The starting design is an 88-residue helical minibinder that lays its fifth helix across a NUDIX domain-containing protein from Geodermatophilaceae.

Target sequence: MPHTSPTDGWTTCALGHRHWGLVGAAGLLVHRPGPGGTEALLQHRVEWSHHGGTWGTPGGALDLGETPADGALREAREELGLLPGQLALGAQSVDDHGGWSYTTVLAVPTGDLDPSGLVLNRESTEVAWLPLADPGVVLHPGLAASLPSLRALIG

Starting design: QLTPVERHELRIRRYIEVFSPETQRQLMAAARRAVRTGDAEAGRREAARIVRENPPESVAAGPFGPDALYFMLRAFEAELELLIEASR

Computed backbone of the complex, before any changes:
């Protein structure tokens, strides 16, 4: 079901850049140890450009009164079918632009989380565990830029 | 006090405000076609083509810029569904 909110819209940050979400945005980075190092649960969004989509995390604009954790969990549930009981939340990383911010909420699975069992919405074509050090796919530019900080928080 | 139709149209205009006036006219025309056919998904698909061919300069340089347009198109489609319902 499509989601609309009074907070859908454009915000201009202190640096003059335009961002989506009147009260900020949040996303969820689910991670686990793997044989090649830390893996993250990443999704490929439905193609909207001639270059194809990118791989990233579930996320979107926050609703009124919504914490970053609640927003990230809501988007993960809507896009990937992830349930809150499947996740243990951890640290948050805030990318603050002045007047608008994006929060990445870290999480680990509480049990064995198999991407093939997830029920994706129409916006995602694929979901997979990919190694953060060398994902082998084109990442969303914001995720790629944030990786050093996110990997430091993961440890 | 805005009617439901006027409210949904105003929100669509705000979603597309980052584009040039010509691109905004094209996006509104796509929205009107979606209302006439009752097909919001087709409206989003047409809007996505327009956005891809006419990207806004004001979104381009920041982190999450490509996701911003994706999220805008998601909201555009959802608002079209509501506009179609309100227009019946």
């Amino acid at each position: 079901m499509p989601h609309t909110s009074p907070t859908d819209g454009w915000t201009t940050c202190a640096l003059g850049h335009r961002h989506w979400g009147l009260v900020g945005a949040a996303g969820l980075l689910v991670h686990r140890p793997g044989p090649g190092g830390t893996e993250a649960l990443l999704q490929h969004r439905v193609e909207w450009s001639h270059h194809g989509g990118t791989w990233g995390t579930p996320g979107g604009a926050l609703d009124l009164g919504e914490t970053p954790a609640d927003g990230a969990l809501r988007e993960a549930r809507e896009e990937l079918g992830l349930l809150p009981g499947q996740l243990a939340l951890g640290a948050q990383s805030v990318d603050d632009h002045g007047g608008w911010s994006y929060t990445t909420v870290l999480a680990v699975p509480t049990g064995d989380l198999d991407p093939s069992g997830l029920v994706l919405n129409r916006e995602s074509t694929e979901v997979a565990w990919l190694p953060l050090a060398d994902p082998g796919v084109v990442l969303h530019p914001g995720l790629a830029a944030s990786l050093p900080s996110l990997r430091a928080l993961i440890g | 006090q805005l009617t439901p139709v006027e409210r949904h149209e105003l929100r669509i205009r705000r979603y597309i405000e980052v584009f040039s006036p010509e691109t905004q006219r094209q996006l509104m025309a796509a929205a009107r076609r979606a209302v006439r056919t009752g097909d919001a998904e087709a409206g989003r698909r047409e809007a996505a083509r327009i956005v891809r061919e006419n990207p806004p300069e004001s979104v381009a340089a920041g982190p999450f810029g490509p996701d911003a347009l994706y999220f805008m198109l998601r909201a555009f489609e959802a608002e079209l569904e509501l506009l179609i319902e309100a227009s019946r």

That helix meets target tryptophans W10, W20 and W48 and pairs with target E75 and E79. The binder's first helix and the following loop reach target W10 and R18, while its third helix approaches target R122. All structures here are computed, and each edit's effect on binding is likewise calculated rather than measured.

## Step 1

Problem: Binder loop residue V18 rests against target W10 and R18, while binder G62 has no steady partner. What follows from V18->Y and G62->V?

Solution: A large loss is predicted. The model cannot place this variant reliably, so no contacts explain the result.

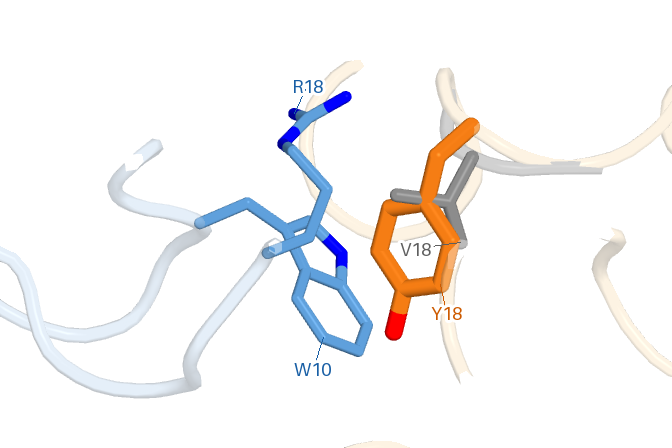
V18->Y overlaid on the earlier pose beside target W10 and R18, with the old side chain gray, the new orange and the target blue. Here and below, any dashes link polar atoms that lie close in one sampled model; the text follows the consensus of the predictions, so the two can differ.

## Step 2

Problem: In the binder's fifth helix, M72 contacts target W10 and W20, and L73 contacts target W48. How do M72->I and L73->F fare?

Solution: Predicted binding is far weaker. I72 keeps both partners, but F73 leaves W48, and binder S58 loses its backbone hydrogen bond to target R18. Isoleucine's branching near the backbone may suit this helix poorly.

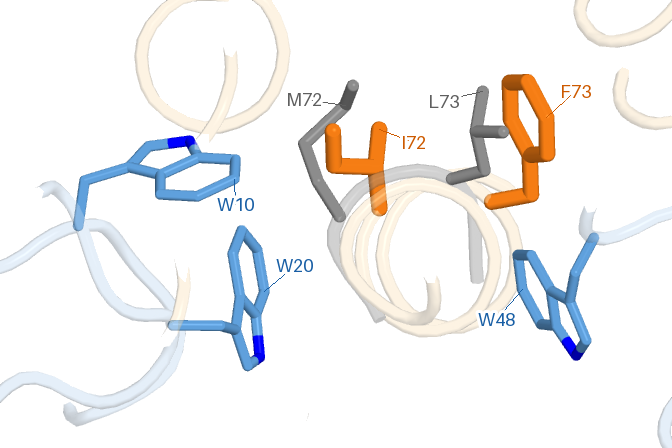
M72->I and L73->F with target W10, W20 and W48.

## Step 3

Problem: Binder E17 and A68 both touch target W10, and E17 forms a salt bridge with target R18. What do E17->K and A68->L do?

Solution: They are expected to reduce affinity sharply, and no reliable pose emerges. Lysine may repel R18, or leucine may crowd the interface.

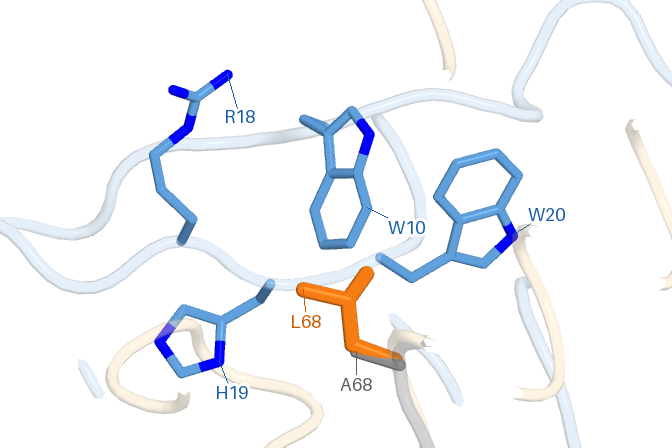
A68->L overlaid on the earlier pose, with target W10, R18, H19 and W20.

## Step 4

Problem: Binder E41, in the third helix, pairs with target R122, and binder F71 lies against target W20, G59 and G60. What comes of E41->R and F71->W?

Solution: The variant is predicted to bind better and becomes the running best. W71 additionally reaches target A25 and Y102 and hydrogen-bonds to the G59 backbone. Since R41 now faces a like charge, the larger ring with its NH donor is the likelier cause, though neither edit is tested alone.

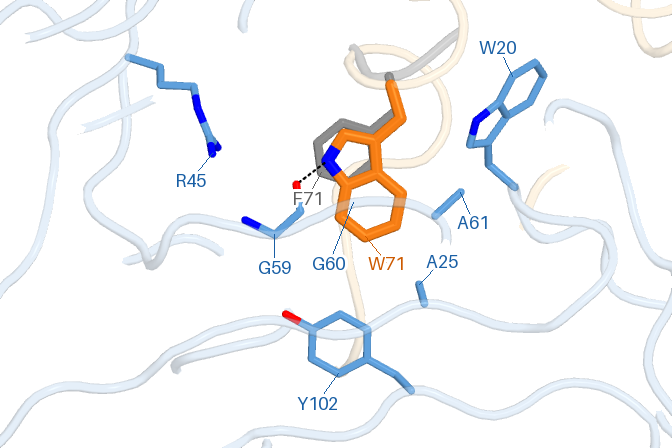
F71->W among target W20, A25, G59, G60 and Y102.

## Step 5

Problem: Binder R74 forms salt bridges with target E75 and E79, while the binder's own E79 grazes target T4. What is the effect of R74->A and E79->K?

Solution: The pair is predicted to destabilize the complex. A74 only brushes target P2, and K79 still grazes T4, so the missing salt bridges are the probable cause.

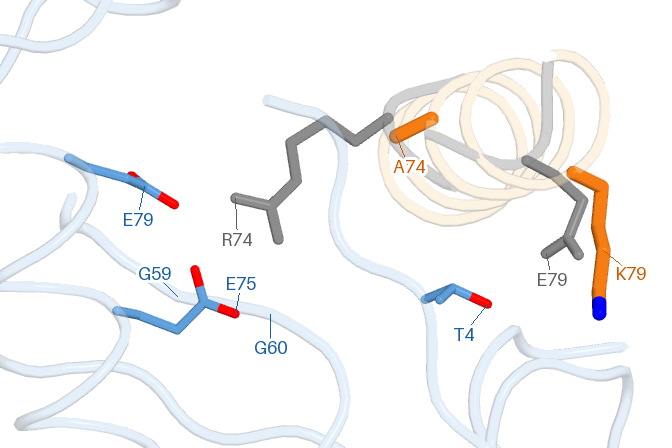
R74->A and E79->K with target T4, E75 and E79.

## Step 6

Problem: Binder M72 sits against target W10 and W20, and binder L73 against target W48. How do M72->Y and L73->N compare?

Solution: Predicted binding is about the same, and the edits are not kept. Y72 holds both tryptophans, while N73 leaves W48 and binder E17 loses its contacts. A new salt bridge from binder R41 to target E123 may compensate.

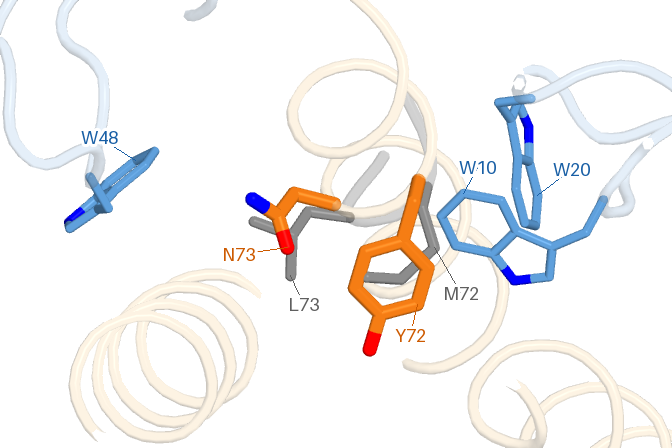
M72->Y and L73->N beside target W10, W20 and W48.

## Step 7

Problem: Binder R45 has no lasting target contact, and binder E81 touches target P2. What happens with R45->G and E81->Q?

Solution: Expected affinity hardly moves, so the running best stands. Neither new residue holds a target contact, suggesting that touching P2 from here matters little.

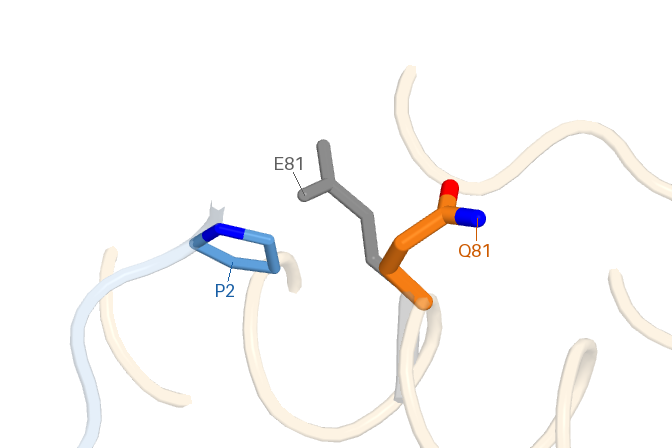
E81->Q near target P2.

## Step 8

Problem: Binder R41 lies against the like-charged target R122, and binder E81 against target P2. What do R41->Y and E81->I bring?

Solution: No clear change is predicted, and neither is adopted. Y41 touches target W48 and R122, and I81 keeps P2. Binder F64 loses target Y102 and G142, perhaps offsetting any relief of repulsion.

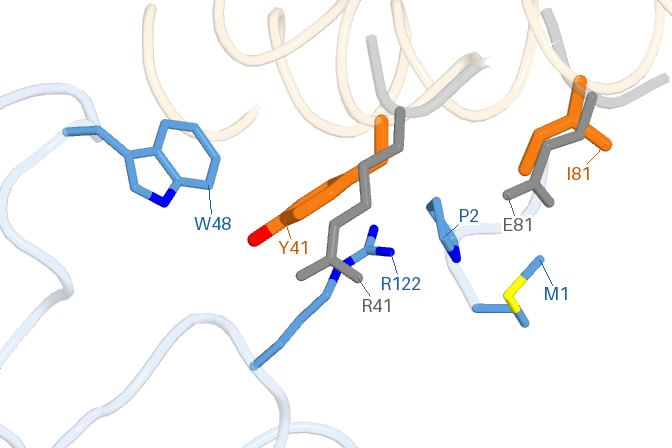
R41->Y and E81->I with target P2, W48 and R122.

## Step 9

Problem: Binder Y15, in the first helix, touches target D8 and W20, and its backbone hydrogen-bonds to target W10. Binder A68 also touches W10. How do Y15->N and A68->D fare?

Solution: They are expected to enhance affinity and are carried forward. N15 keeps the W10 bond and W20 contact, while D68 hydrogen-bonds to target H19 and the W20 backbone. Satisfying these polar groups plausibly helps, although N15 may contribute.

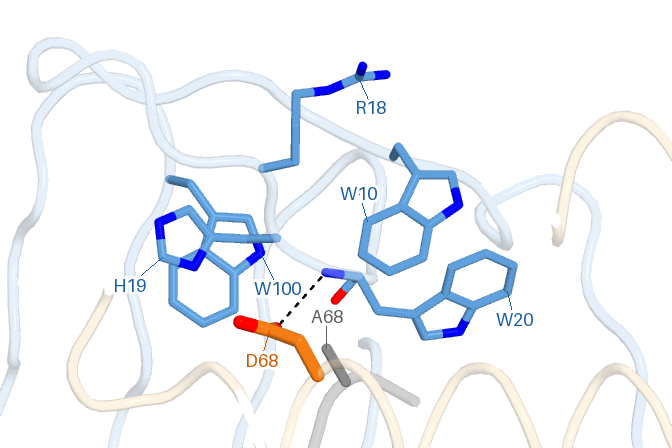
A68->D among target W10, H19 and W20.

## Step 10

Problem: Binder E17 touches target W10 and pairs with target R18. Binder E79 touches target T4, near the like-charged target D8. What results from E17->P and E79->H?

Solution: The predicted loss is large. H79 hydrogen-bonds to D8, but P17 gives up the salt bridge and binder R14 loses D8. Proline may also distort the loop.

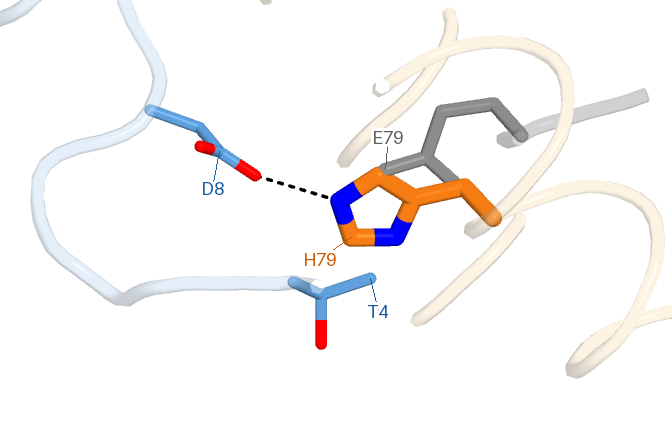
E79->H beside target T4 and D8.

## Step 11

Problem: With binder E17 on target W10 and R18, and binder E79 on target T4, what do E17->K and E79->D do?

Solution: Predicted binding is weaker. K17 holds no target contact, and the shorter D79 scarcely reaches T4. Losing the acid opposite R18 probably contributes, though that bridge lapses without net cost in step 6.

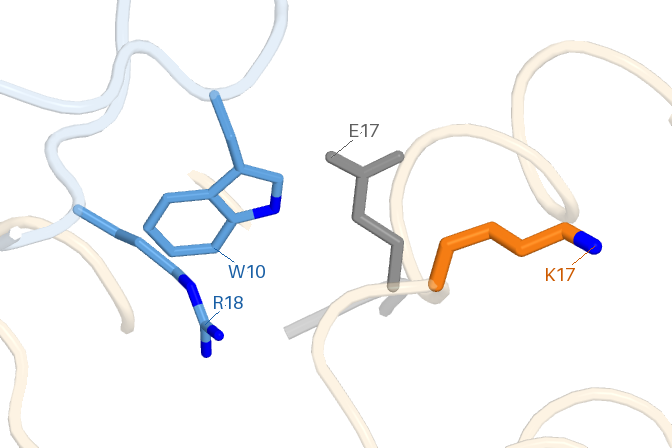
E17->K with target W10 and R18.

## Step 12

Problem: Binder R45 lacks a steady partner, and binder A75, in the fifth helix, meets target W20. What follows from R45->D and A75->Y?

Solution: This variant is predicted to bind worse. D45 stays unengaged, while Y75 adds target T4 and D8. Binder R14 loses D8 and binder E17 loses target W10, suggesting that the ring displaces its neighbours.

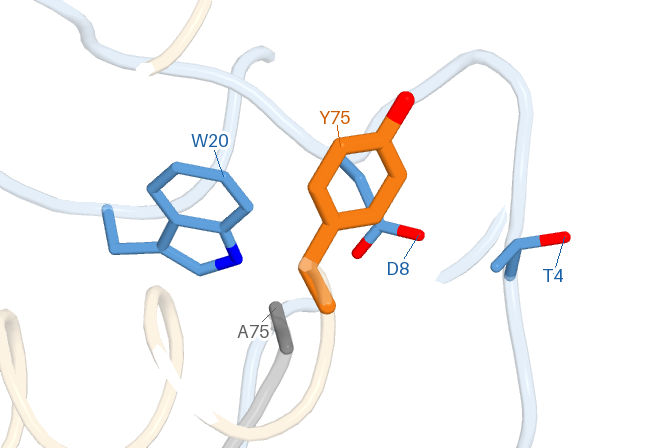
A75->Y with target T4, D8 and W20.

## Step 13

Problem: Binder V18 contacts target W10 and R18, and binder A75 contacts target W20. What about V18->F and A75->F?

Solution: A loss is predicted. F18 keeps both partners and F75 reaches target T4 and D8, but the same binder R14 and E17 contacts vanish as in step 12. Crowding at position 75 is again plausible.

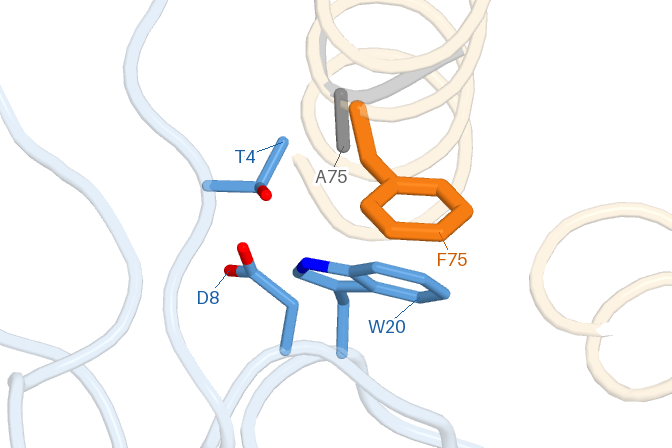
A75->F beside target T4, D8 and W20.

## Step 14

Problem: Binder loop residue G62 skims target H17, and binder Y70 hydrogen-bonds to target R45 and E123. How do G62->S and Y70->R compare?

Solution: Together they are predicted to stabilize the complex, giving a new running best. S62 settles against H17, while R70 touches target W48 and forms salt bridges with target E79 and E123. These acids likely outweigh repulsion from target R45, but either edit could be responsible.

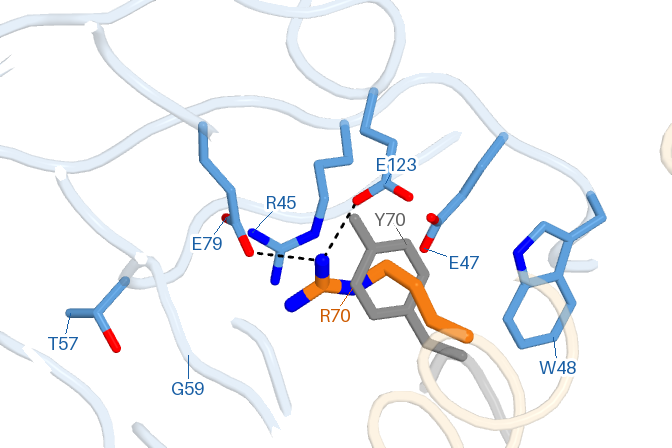
Y70->R among target R45, W48, E79 and E123.

## Step 15

Problem: Binder R52, in the third helix, lies along target W48, S49 and H50, and binder L73 touches W48. What comes of R52->N and L73->M?

Solution: Predicted affinity is essentially unchanged, and the running best stays. N52 only brushes that target loop, while M73 keeps W48. The long arginine seems dispensable.

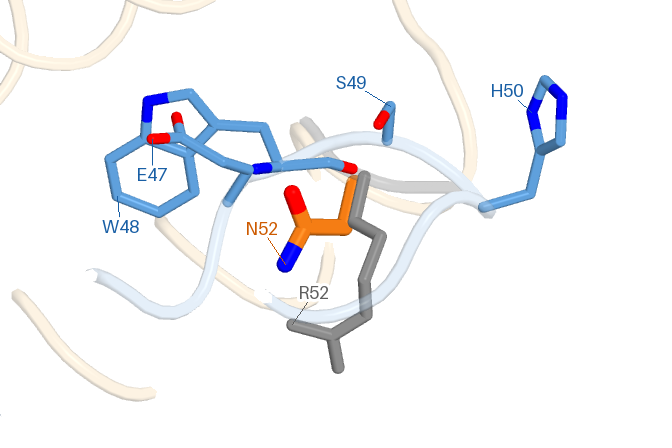
R52->N beside target E47, W48, S49 and H50.

## Step 16

Problem: Binder F64 nestles among target D95, H97, Y102 and G142, and binder A75 meets target W20. What do F64->I and A75->I bring?

Solution: They are expected to reduce affinity. I64 leaves those partners and merely grazes target H19, while I75 reaches target D8 and binder R14 loses its packing there. Both the missing ring and the added bulk may matter.

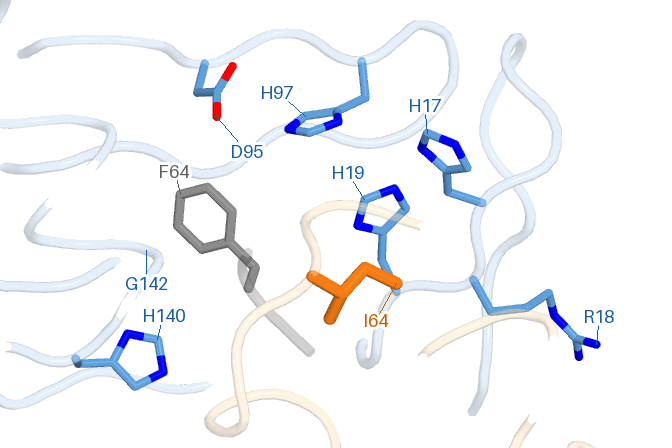
F64->I with target H19, D95, H97 and G142.

## Step 17

Problem: Binder A61, in the fourth helix, touches target H17, and binder E81 now just skims target P2. What happens with A61->G and E81->A?

Solution: Modelled binding holds level, and the edits are set aside. G61 hydrogen-bonds to H17 through its backbone and A81 rests on P2, so neither original side chain appears essential.

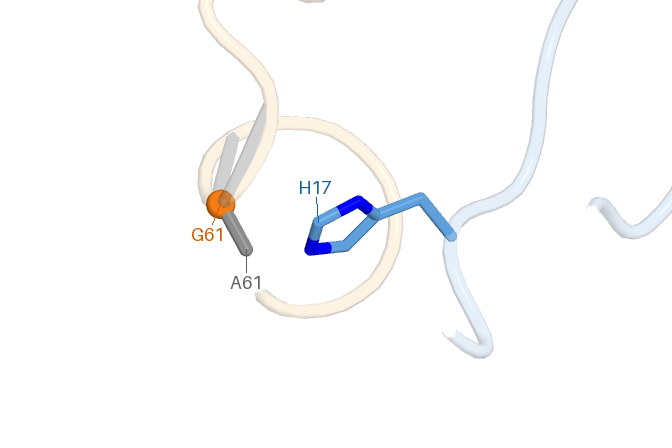
A61->G beside target H17.

## Step 18

Problem: Binder R52 contacts target W48, S49 and H50, and binder A75 contacts target W20. What results from R52->E and A75->L?

Solution: The variant is predicted to bind far worse. E52 scarcely reaches the target loop, and L75 extends to target T4 and D8 as binder R14 loses D8. Since asparagine is tolerated at 52, bulk at 75 is suspect, though an acid near target E47 may add to the cost.

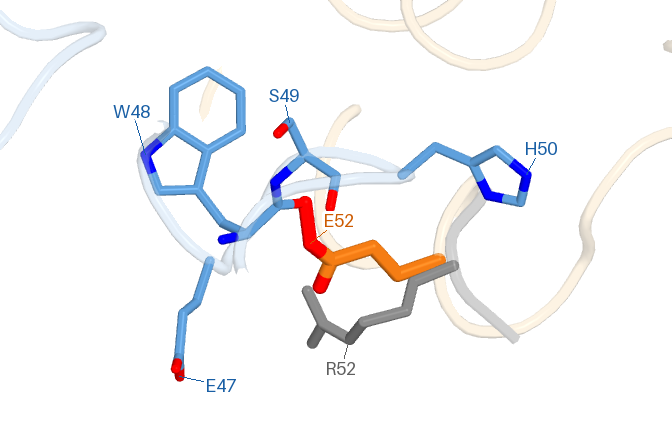
R52->E with target E47, W48, S49 and H50.

## What the predictions favor

The overall best design comes from step 14 and is predicted to bind far better than the start, with a confidently modelled interface. It carries Y15->N, E41->R, G62->S, A68->D, Y70->R and F71->W.

Final design: QLTPVERHELRIRRNIEVFSPETQRQLMAAARRAVRTGDARAGRREAARIVRENPPESVAASPFGPDDLRWMLRAFEAELELLIEASR

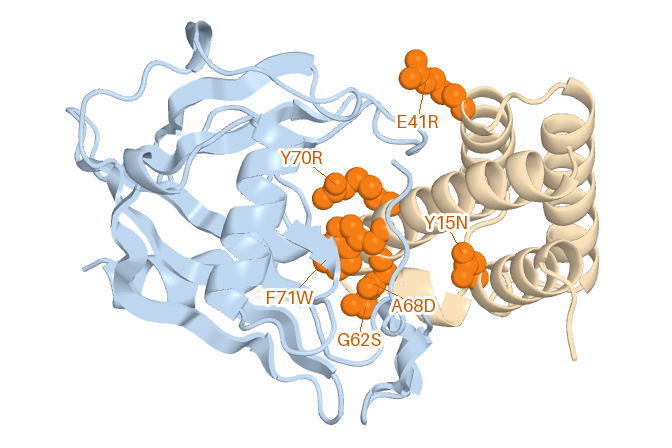
The final complex, with the target pale blue, the binder pale orange and side chains that differ from the start as orange spheres.

Because the edits come in pairs, preferences at single positions are inferences. The binder's fifth helix carries most of the interface. There the predictions favor tryptophan at 71 against target W20 and G59, aspartate at 68 for target H19 and the W20 backbone, and arginines at 70 and 74 for the acidic patch of target E75, E79 and E123. They also favor an aromatic ring at 64, and methionine or tyrosine at 72. In the binder's loops, they favor glutamate at 17 and compact valine at 18 beside target W10 and R18, with serine at 62.

Binder positions 41, 61 and 81 appear tolerant. The changes to avoid are enlarging binder A75, putting aromatics at 18, replacing the acid at 17 with lysine or proline, and removing the charge at 74 or the ring at 64.